# Fitting a nanobody to a thioredoxin domain

How does a binder cover greasy side chains without stranding the charged and polar groups between them? This site on a thioredoxin domain-containing protein from leotiomyceta sets tryptophan, proline and valine among arginine, aspartate and serine, so a partner must match both shape and hydrogen bonding.

Target sequence: MPLKQATLPSDELAKSLVEQAASTQEPQYLVVYASLVRGKSWCPDCQDAEPFVNKKFAGKDAQLIYAGSVSEWRNPSNQWRQEPFNVTNLPTIIKVTSNGKWHKLVESDVYNQKKLDAFVN

Starting nanobody: EVQLVESGGGLVQPGRSLTLSCAASGFLSSRTVVGWYRQAPGKQRELVAAIVFDLTSYADSVKGRFTISRDNAKNSIYLQMNSLRPEDTALYYCARIPGSNVLGPFVWGQGTQVTVSS

Folding the sequences together gives this model.
């Protein structure tokens, strides 16, 4: 299963992740990448992460966000940099646990197989 | 300890062309996001063009007129500016852009002035 791009606005997505984690008692995952330029990521770490992430989530539900172009990502008002997401690095995998806590795996850690395996159950 | 030095600015008439150059001291790999910003008087510094790997991006106001390129052998970045307009008048800065890490530092050059007027 390829990752599915999230369809909810950011505030509704955040609420949905927390609610789904609580109701299912399973962690909810959100993968945050740089946006694509003609089908390619402008973020080198995101390119490196794609095969690891795609394989890890092949049988699991996870949602995908494209956080913006170079200029949109550099904008301090970028919605993914705001509460509750607080994303400061790309790529980032967010895990929301059933107790409502938010955990992150960032940058090169996303394509470190041991760290990725420990992070995603 | 990358230092960036821009050159090639000047006064040009509308419709003419100008090439800006940026010489880097220290290594710039193809994985490093580099770009050109500009700042018109009284305005915020804005991204004009960026390059990483073979991927380029441009502000809408310059798309089709400006071309960013990189020569890794010369450790240099270029901005070819064609069909210049008075609104392109600005101080142009070369930058190493932190890319995906918002907490990483920019590296800026000193800027080179481009003035487009008749």
């Amino acid at each position: 299963m390829p990752l599915k791009q999230a369809t909810l606005p950011s505030d509704e997505l955040a609420k949905s992740l927390v609610e789904q984690a609580a109701s299912t008692q399973e962690p909810q995952y959100l993968v945050v990448y740089a946006s694509l330029v003609r089908g390619k990521s402008w973020c080198p770490d995101c390119q490196d992460a794609e095969p690891f992430v795609n394989k890890k989530f092949a049988g699991k539900d996870a949602q995908l966000i494209y956080a913006g172009s170079v200029s949109e990502w550099r904008n301090p008002s970028n919605q993914w940099r705001q509460e509750p997401f607080n994303v400061t690095n790309l790529p980032t995998i967010i895990k929301v646990t059933s107790n409502g806590k938010w955990h992150k795996l960032v940058e090169s850690d996303v394509y470190n197989q041991k760290k990725l395996d420990a992070f995603v159950n | 300890e990358v230092q960036l030095v821009e050159s090639g600015g000047g006064l040009v008439q509308p419709g003419r062309s100008l090439t800006l150059s940026c010489a880097a001291s220290g290594f710039l790999s193809s994985r490093t996001v580099v770009g050109w910003y500009r700042q018109a008087p009284g305005k915020q510094r804005e991204l004009v063009a960026a390059i990483v790997f073979d991927l380029t991006s441009y502000a809408d106001s310059v798309k089709g007129r400006f071309t960013i390129s990189r020569d890794n052998a010369k450790n240099s970045i270029y901005l070819q500016m064609n069909s210049l307009r008075p609104e392109d008048t600005a101080l142009y800065y070369c930058a190493r852009i932190p890319g995906s890490n918002v907490l990483g530092p920019f590296v800026w050059g000193q800027g080179t002035q481009v003035t487009v007027s008749s």

Every structure and binding effect here comes from computation rather than measurement. Each step makes one or more swaps in the running best, initially the starting nanobody, whose binding loops are CDR1, CDR2 and CDR3.

## Step 1

What does D54T/P98L do, when CDR2's D54 forms a salt bridge with target K40 and CDR3's P98 rests against target R74?

The pair ranks lower. No reliable bound structure emerges, and neither swap can be singled out.

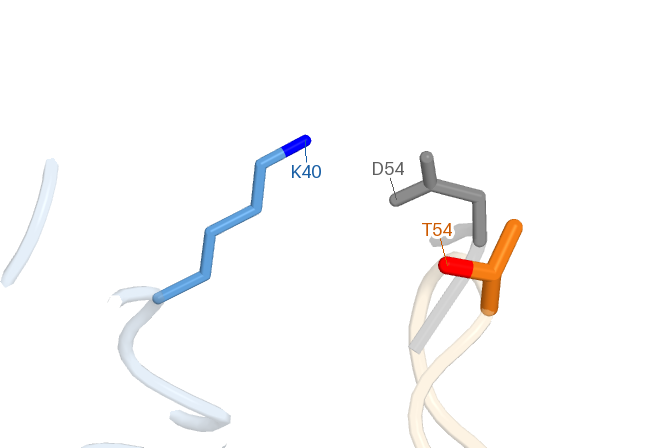
D54T beside target K40, with the old side chain gray, the new one orange and target residues blue. In every panel, a dashed line is a polar contact in that particular model; the description keeps to bonds found in a majority of the models.

## Step 2

CDR1's V33 only grazes target W42 and V70, so what follows from V33A?

The swap is computed to be unfavorable. The variant's placement is uncertain, and such light contacts do not explain the loss.

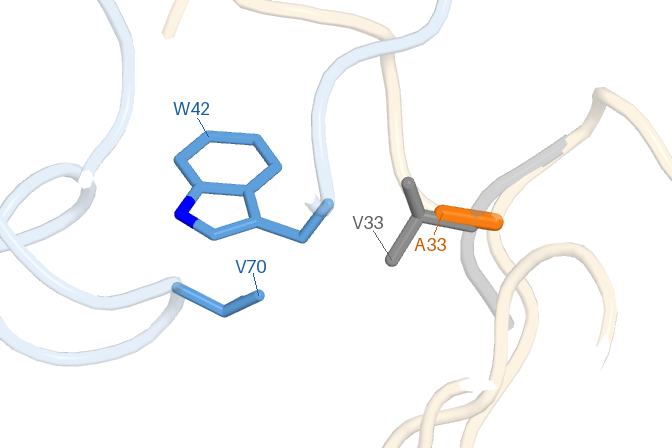
V33A near target W42 and V70.

## Step 3

In CDR3, V102 nestles against target W73, R81 and T88, bonding backbone to backbone with T88, while F106 leans on target R74. How does V102I/F106Y fare?

It ranks far higher and becomes the running best. I102 keeps valine's contacts, and Y106 hydrogen-bonds to target R74. Elsewhere, binder A50 meets target V70, binder L55 meets target W42, and the binder's D54 backbone bonds to target R38. Fuller packing and an added hydroxyl may both help, but their shares cannot be separated.

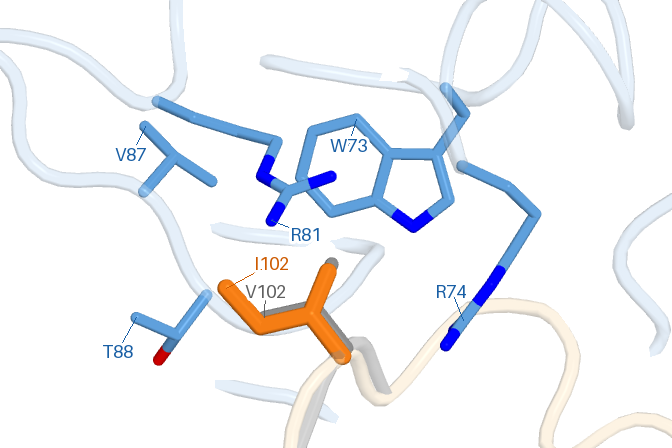
V102I among target W73, R74, R81, V87 and T88.

## Step 4

What happens with D54Y, given that the aspartate pairs with target K40 and its backbone bonds to target R38?

The ranking is essentially unchanged, and the swap is not kept. Y54 loses both interactions and merely brushes target R38. The salt bridge seems dispensable, perhaps because water competes for those charges.

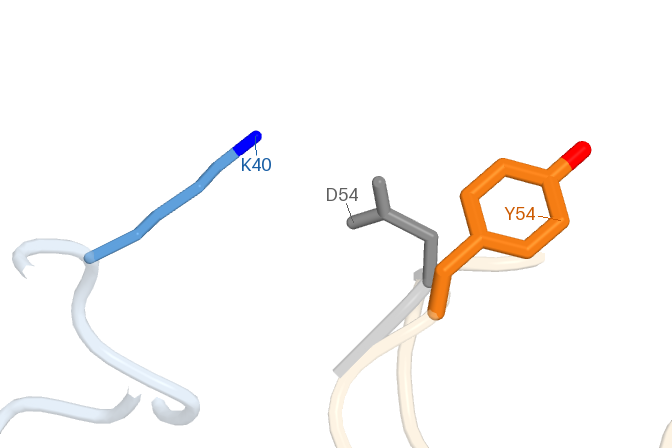
D54Y beside target K40.

## Step 5

Binder I102 lies against target W73, R81 and T88, with a backbone bond to T88. Where does I102T land?

Far lower in the ranking, with no dependable structure. Threonine is branched like isoleucine but smaller and polar, suggesting that this patch rewards hydrocarbon packing.

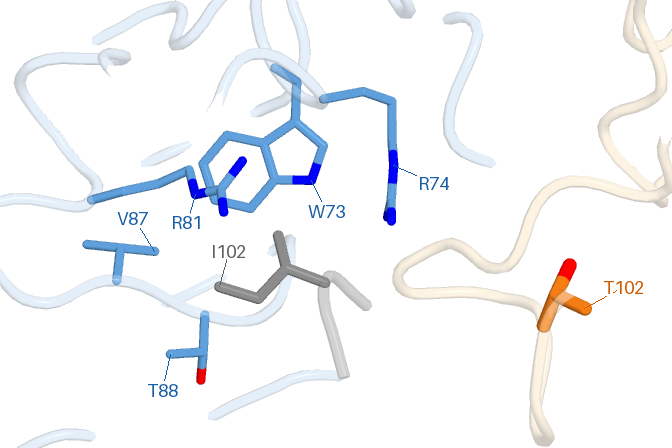
I102T, overlaid on the earlier pose, with target W73, R74, R81, V87 and T88.

## Step 6

What comes of R31F, replacing a CDR1 arginine that touches target P44 and forms a salt bridge with target D48?

It is computed to be strongly unfavorable. F31 still touches the proline but cannot pair with the aspartate, so the lost charge is the likely cause.

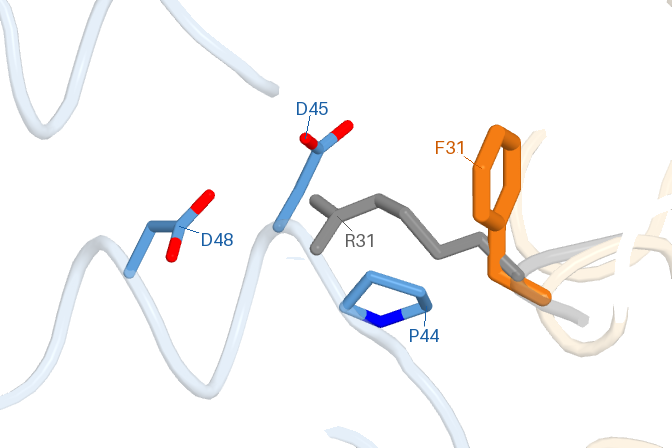
R31F near target P44, D45 and D48.

## Step 7

In CDR2, V52 contacts target W42 and S57 contacts target V70. How does V52N/S57Y compare?

This design ranks far lower and cannot be placed with confidence. A polar amide against tryptophan, a bulky tyrosine, or both could be responsible.

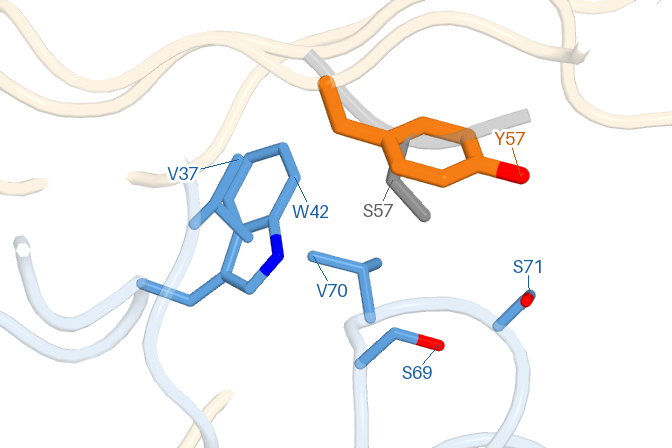
S57Y among target V37, W42, S69, V70 and S71.

## Step 8

CDR3's S100 sits against target W42 and L90. Its backbone bonds to target W73 and L90, and its hydroxyl to the L90 backbone. What does S100F bring?

A much lower rank. F100 keeps the backbone bonds and reaches target C43, but the hydroxyl bond disappears, as do other binder contacts with target R38, V70 and S71. The ring may push the binder out of position.

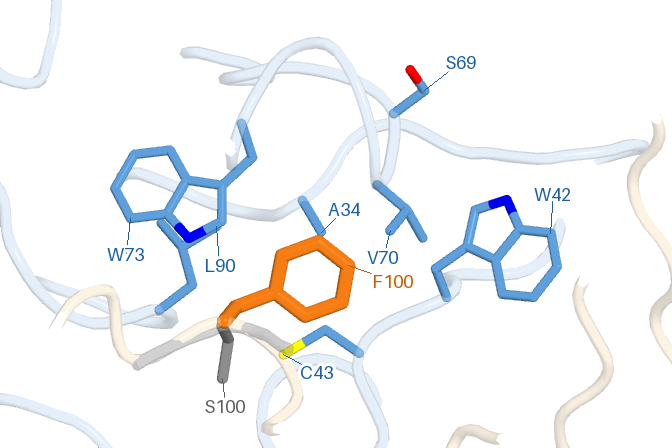
S100F among target A34, W42, C43, S69, V70, W73 and L90.

## Step 9

What about V33Y/F53M, where binder V33 skims target V70 and CDR2's F53 rests on target P44?

Together they are computed to be highly unfavorable. Without a trustworthy structure, crowding by tyrosine and loss of the phenyl ring both remain possible causes.

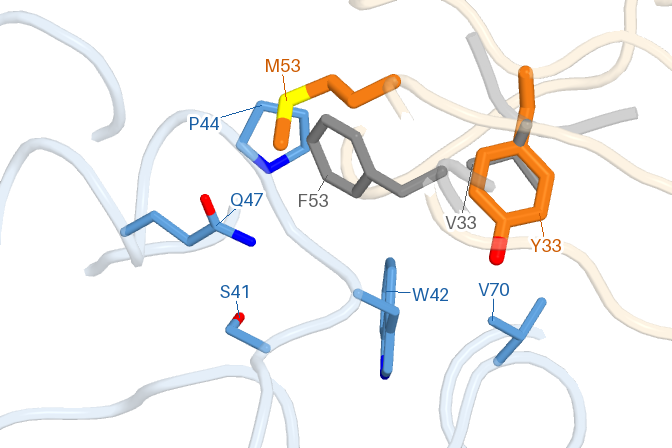
V33Y/F53M with target S41, W42, P44, Q47 and V70.

## Step 10

Binder R31 engages target P44 and D48, and binder S100 engages target W42, W73 and L90. What is the effect of R31W/S100M?

The variant ranks far below the running best, and its binding geometry is unresolved. Giving up both a charge and a hydroxyl plausibly repeats the earlier losses at these positions.

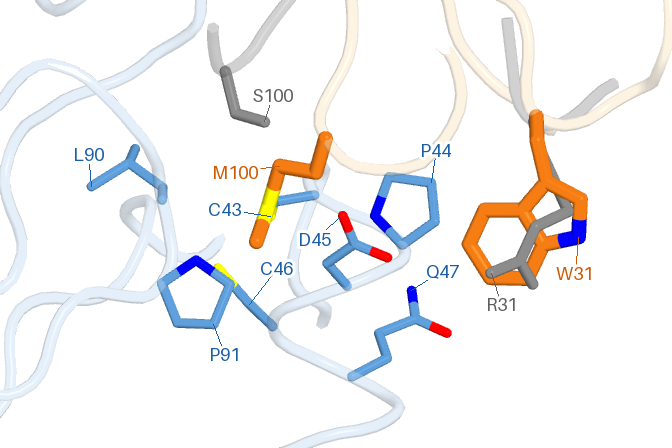
R31W/S100M, overlaid on the earlier pose, with target C43 through Q47, L90 and P91.

## Step 11

How does P98A/I102R do, when binder P98 contacts target R74 and binder I102 contacts target W73, R81 and T88?

It ranks much lower, with no clear bound arrangement. The target's arginines might repel the new one, and alanine might loosen the loop, but neither effect is isolated.

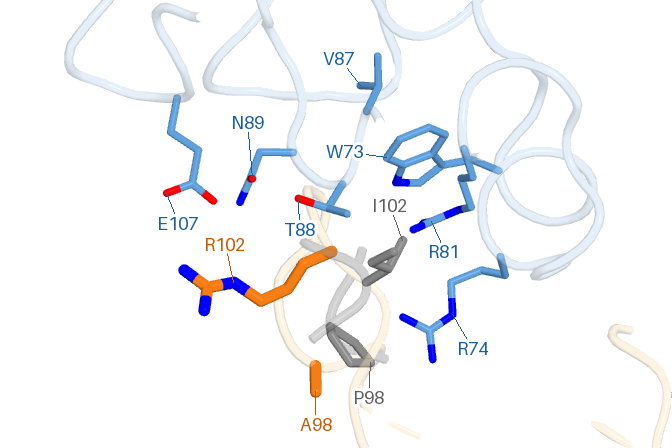
P98A/I102R among target W73, R74, R81, V87, T88, N89 and E107.

## Step 12

With binder F53 against target P44 and binder S57 against target V70, what does F53V/S57I yield?

The combination is computed to be unfavorable. V53 hardly reaches target P44, and I57 lies against target V37 instead. The backbone bond to target R38 passes from binder D54 to T56, while binder L47 and A50 leave target S71 and V70. CDR2 appears to settle into a poorer fit.

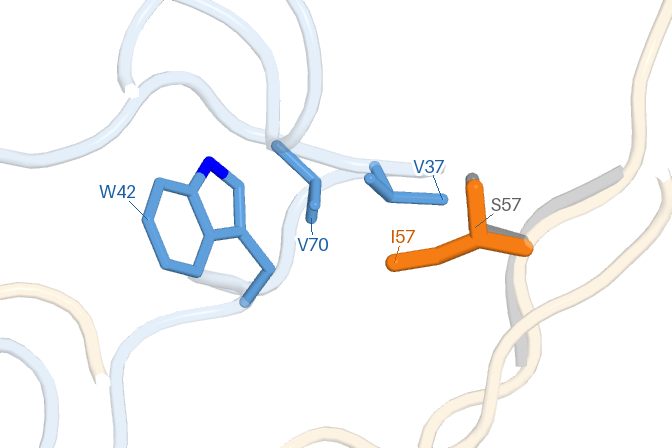
S57I, with the old binder overlaid on the new pose, near target V37, W42 and V70.

## Step 13

Binder S100 tucks against target W42 and L90, offering its hydroxyl to the L90 backbone. What does S100I do?

It ranks far lower, and its position on the target is uncertain. As with phenylalanine, extra bulk without a hydroxyl probably suits this spot poorly.

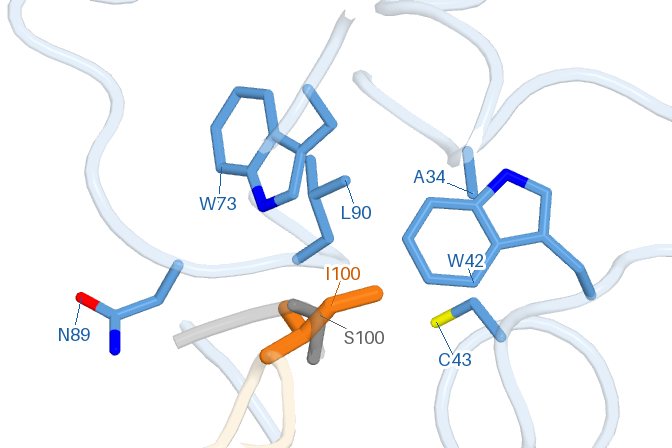
S100I among target A34, W42, C43, W73, N89 and L90.

## Step 14

What results from P98R/I102F, changing the proline beside target R74 and the isoleucine against target W73, R81 and T88?

The pair is computed to be very unfavorable. No reliable structure shows whether the added charge, the wider ring or an altered loop is responsible.

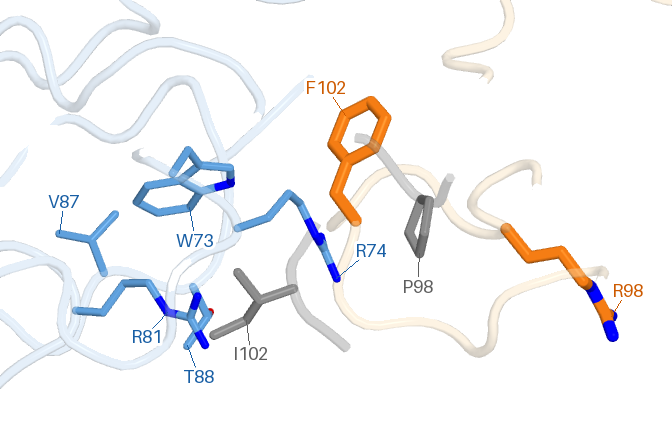
P98R/I102F, overlaid on the earlier pose, with target W73, R74, R81, V87 and T88.

## Step 15

And what does P98R do alone, replacing the proline that touches target R74?

It ranks far lower. R98 finds no lasting partner, binder S100 loses its backbone-to-backbone bond with target L90, and binder N101 loses its bond to target N89. Proline's rigidity may hold CDR3 in shape, though charge repulsion could also contribute.

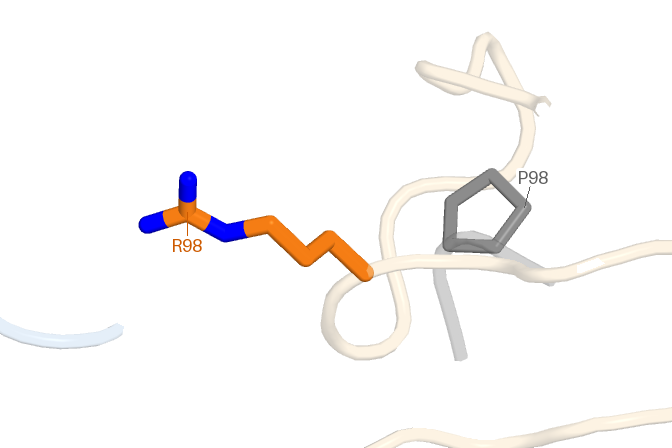
P98R, with the old binder overlaid on the new pose and no target residue near enough to draw.

## Step 16

Binder S57 sits against target V70. How does S57D turn out?

The swap is computed to be favorable and joins the running best. D57 hydrogen-bonds to the side chains of target S69 and S71 and the backbone of target V70 and S71. A helix begins here, so the carboxylate probably caps its exposed backbone NH groups.

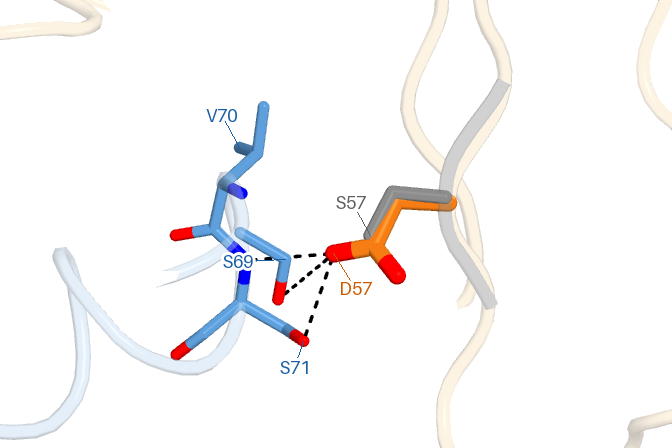
S57D beside target S69, V70 and S71.

## Step 17

What follows from V33L/D57T, when binder V33 contacts target W42 and binder D57 bonds to target S69, V70 and S71?

The design ranks lower. L33 shifts to target V70 and binder Y106 gains packing against target R74, but T57 holds no stable contact. Losing the aspartate's bonds is a plausible cause, although leucine may share the cost.

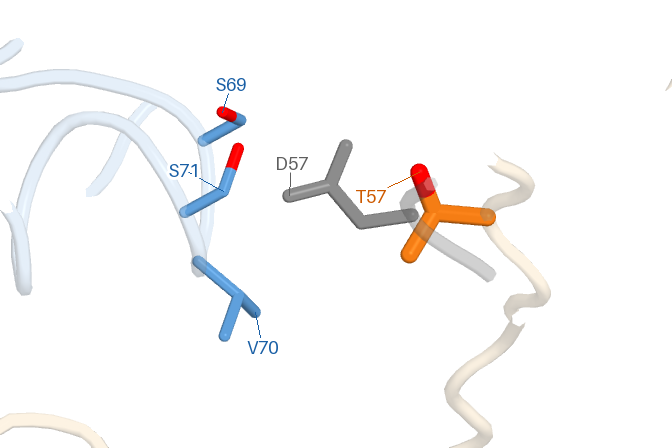
D57T beside target S69, V70 and S71.

## Step 18

Binder I102 fits against target W73, R81 and T88, and binder Y106 bonds to target R74. Where does I102F/Y106D rank?

Far lower. F102 only grazes target R74, and D106 forms no persistent contact despite its opposite charge. Binder N101 gains packing on target N89, but binder P98, G99 and S100 lose interactions with target R74, W73 and L90, respectively. Together the swaps seem to unseat CDR3.

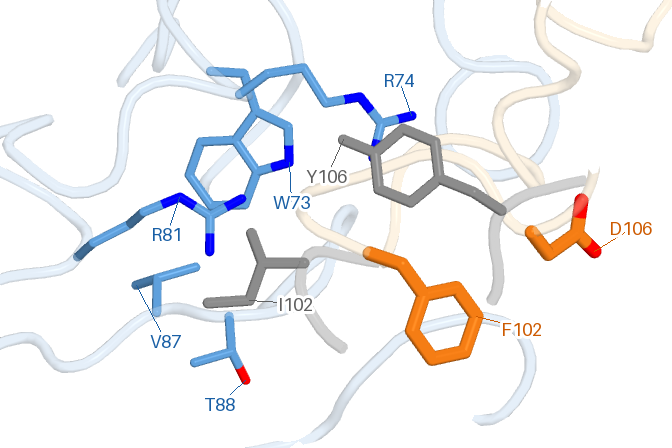
I102F/Y106D among target W73, R74, R81, V87 and T88.

## Step 19

What does F53L change, given that the ring lies across target P44 and Q47?

It is computed to be unfavorable. L53 retains only the proline contact. Binder V52 and I97 pick up target P44 and R74, respectively, while binder N101 loses its backbone bond to target R74. The broad ring probably covers this surface better than leucine.

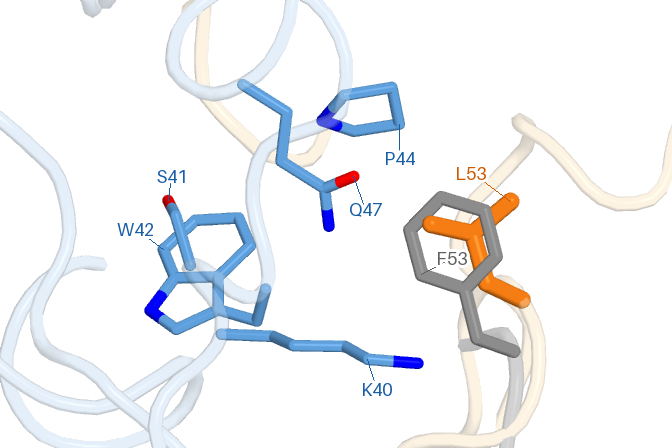
F53L near target K40, S41, W42, P44 and Q47.

## Which design ranks highest overall?

The nanobody carrying S57D/V102I/F106Y, from steps 3 and 16. It ranks far higher than the start, and its interface is predicted with confidence.

Final sequence: EVQLVESGGGLVQPGRSLTLSCAASGFLSSRTVVGWYRQAPGKQRELVAAIVFDLTDYADSVKGRFTISRDNAKNSIYLQMNSLRPEDTALYYCARIPGSNILGPYVWGQGTQVTVSS

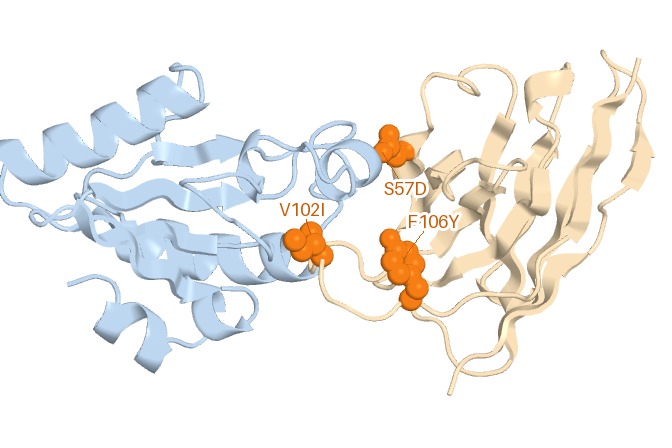
The final complex, with the target pale blue, the binder pale orange and side chains that differ from the start as orange spheres.

## What does this target want from a binder?

In CDR3, the predictions favor proline at 98, a small serine at 100 bonding to the target's L90 backbone, and hydrophobic isoleucine at 102 against target W73, R81 and T88. Tyrosine at 106 bonds to target R74, though its benefit is seen only jointly with that isoleucine.

In the other loops, they favor arginine at 31 opposite target D48, aspartate at 57 where the target's V70 helix begins, and phenylalanine at 53 over target P44 and Q47. The binder's valines at 33 and 52 remain against target W42, while position 54 tolerates trading its salt bridge for tyrosine.

The predictions argue against bulky hydrophobic residues at binder position 100, threonine at 102, arginine at 98, phenylalanine at 31, and smaller side chains at 33 or 53.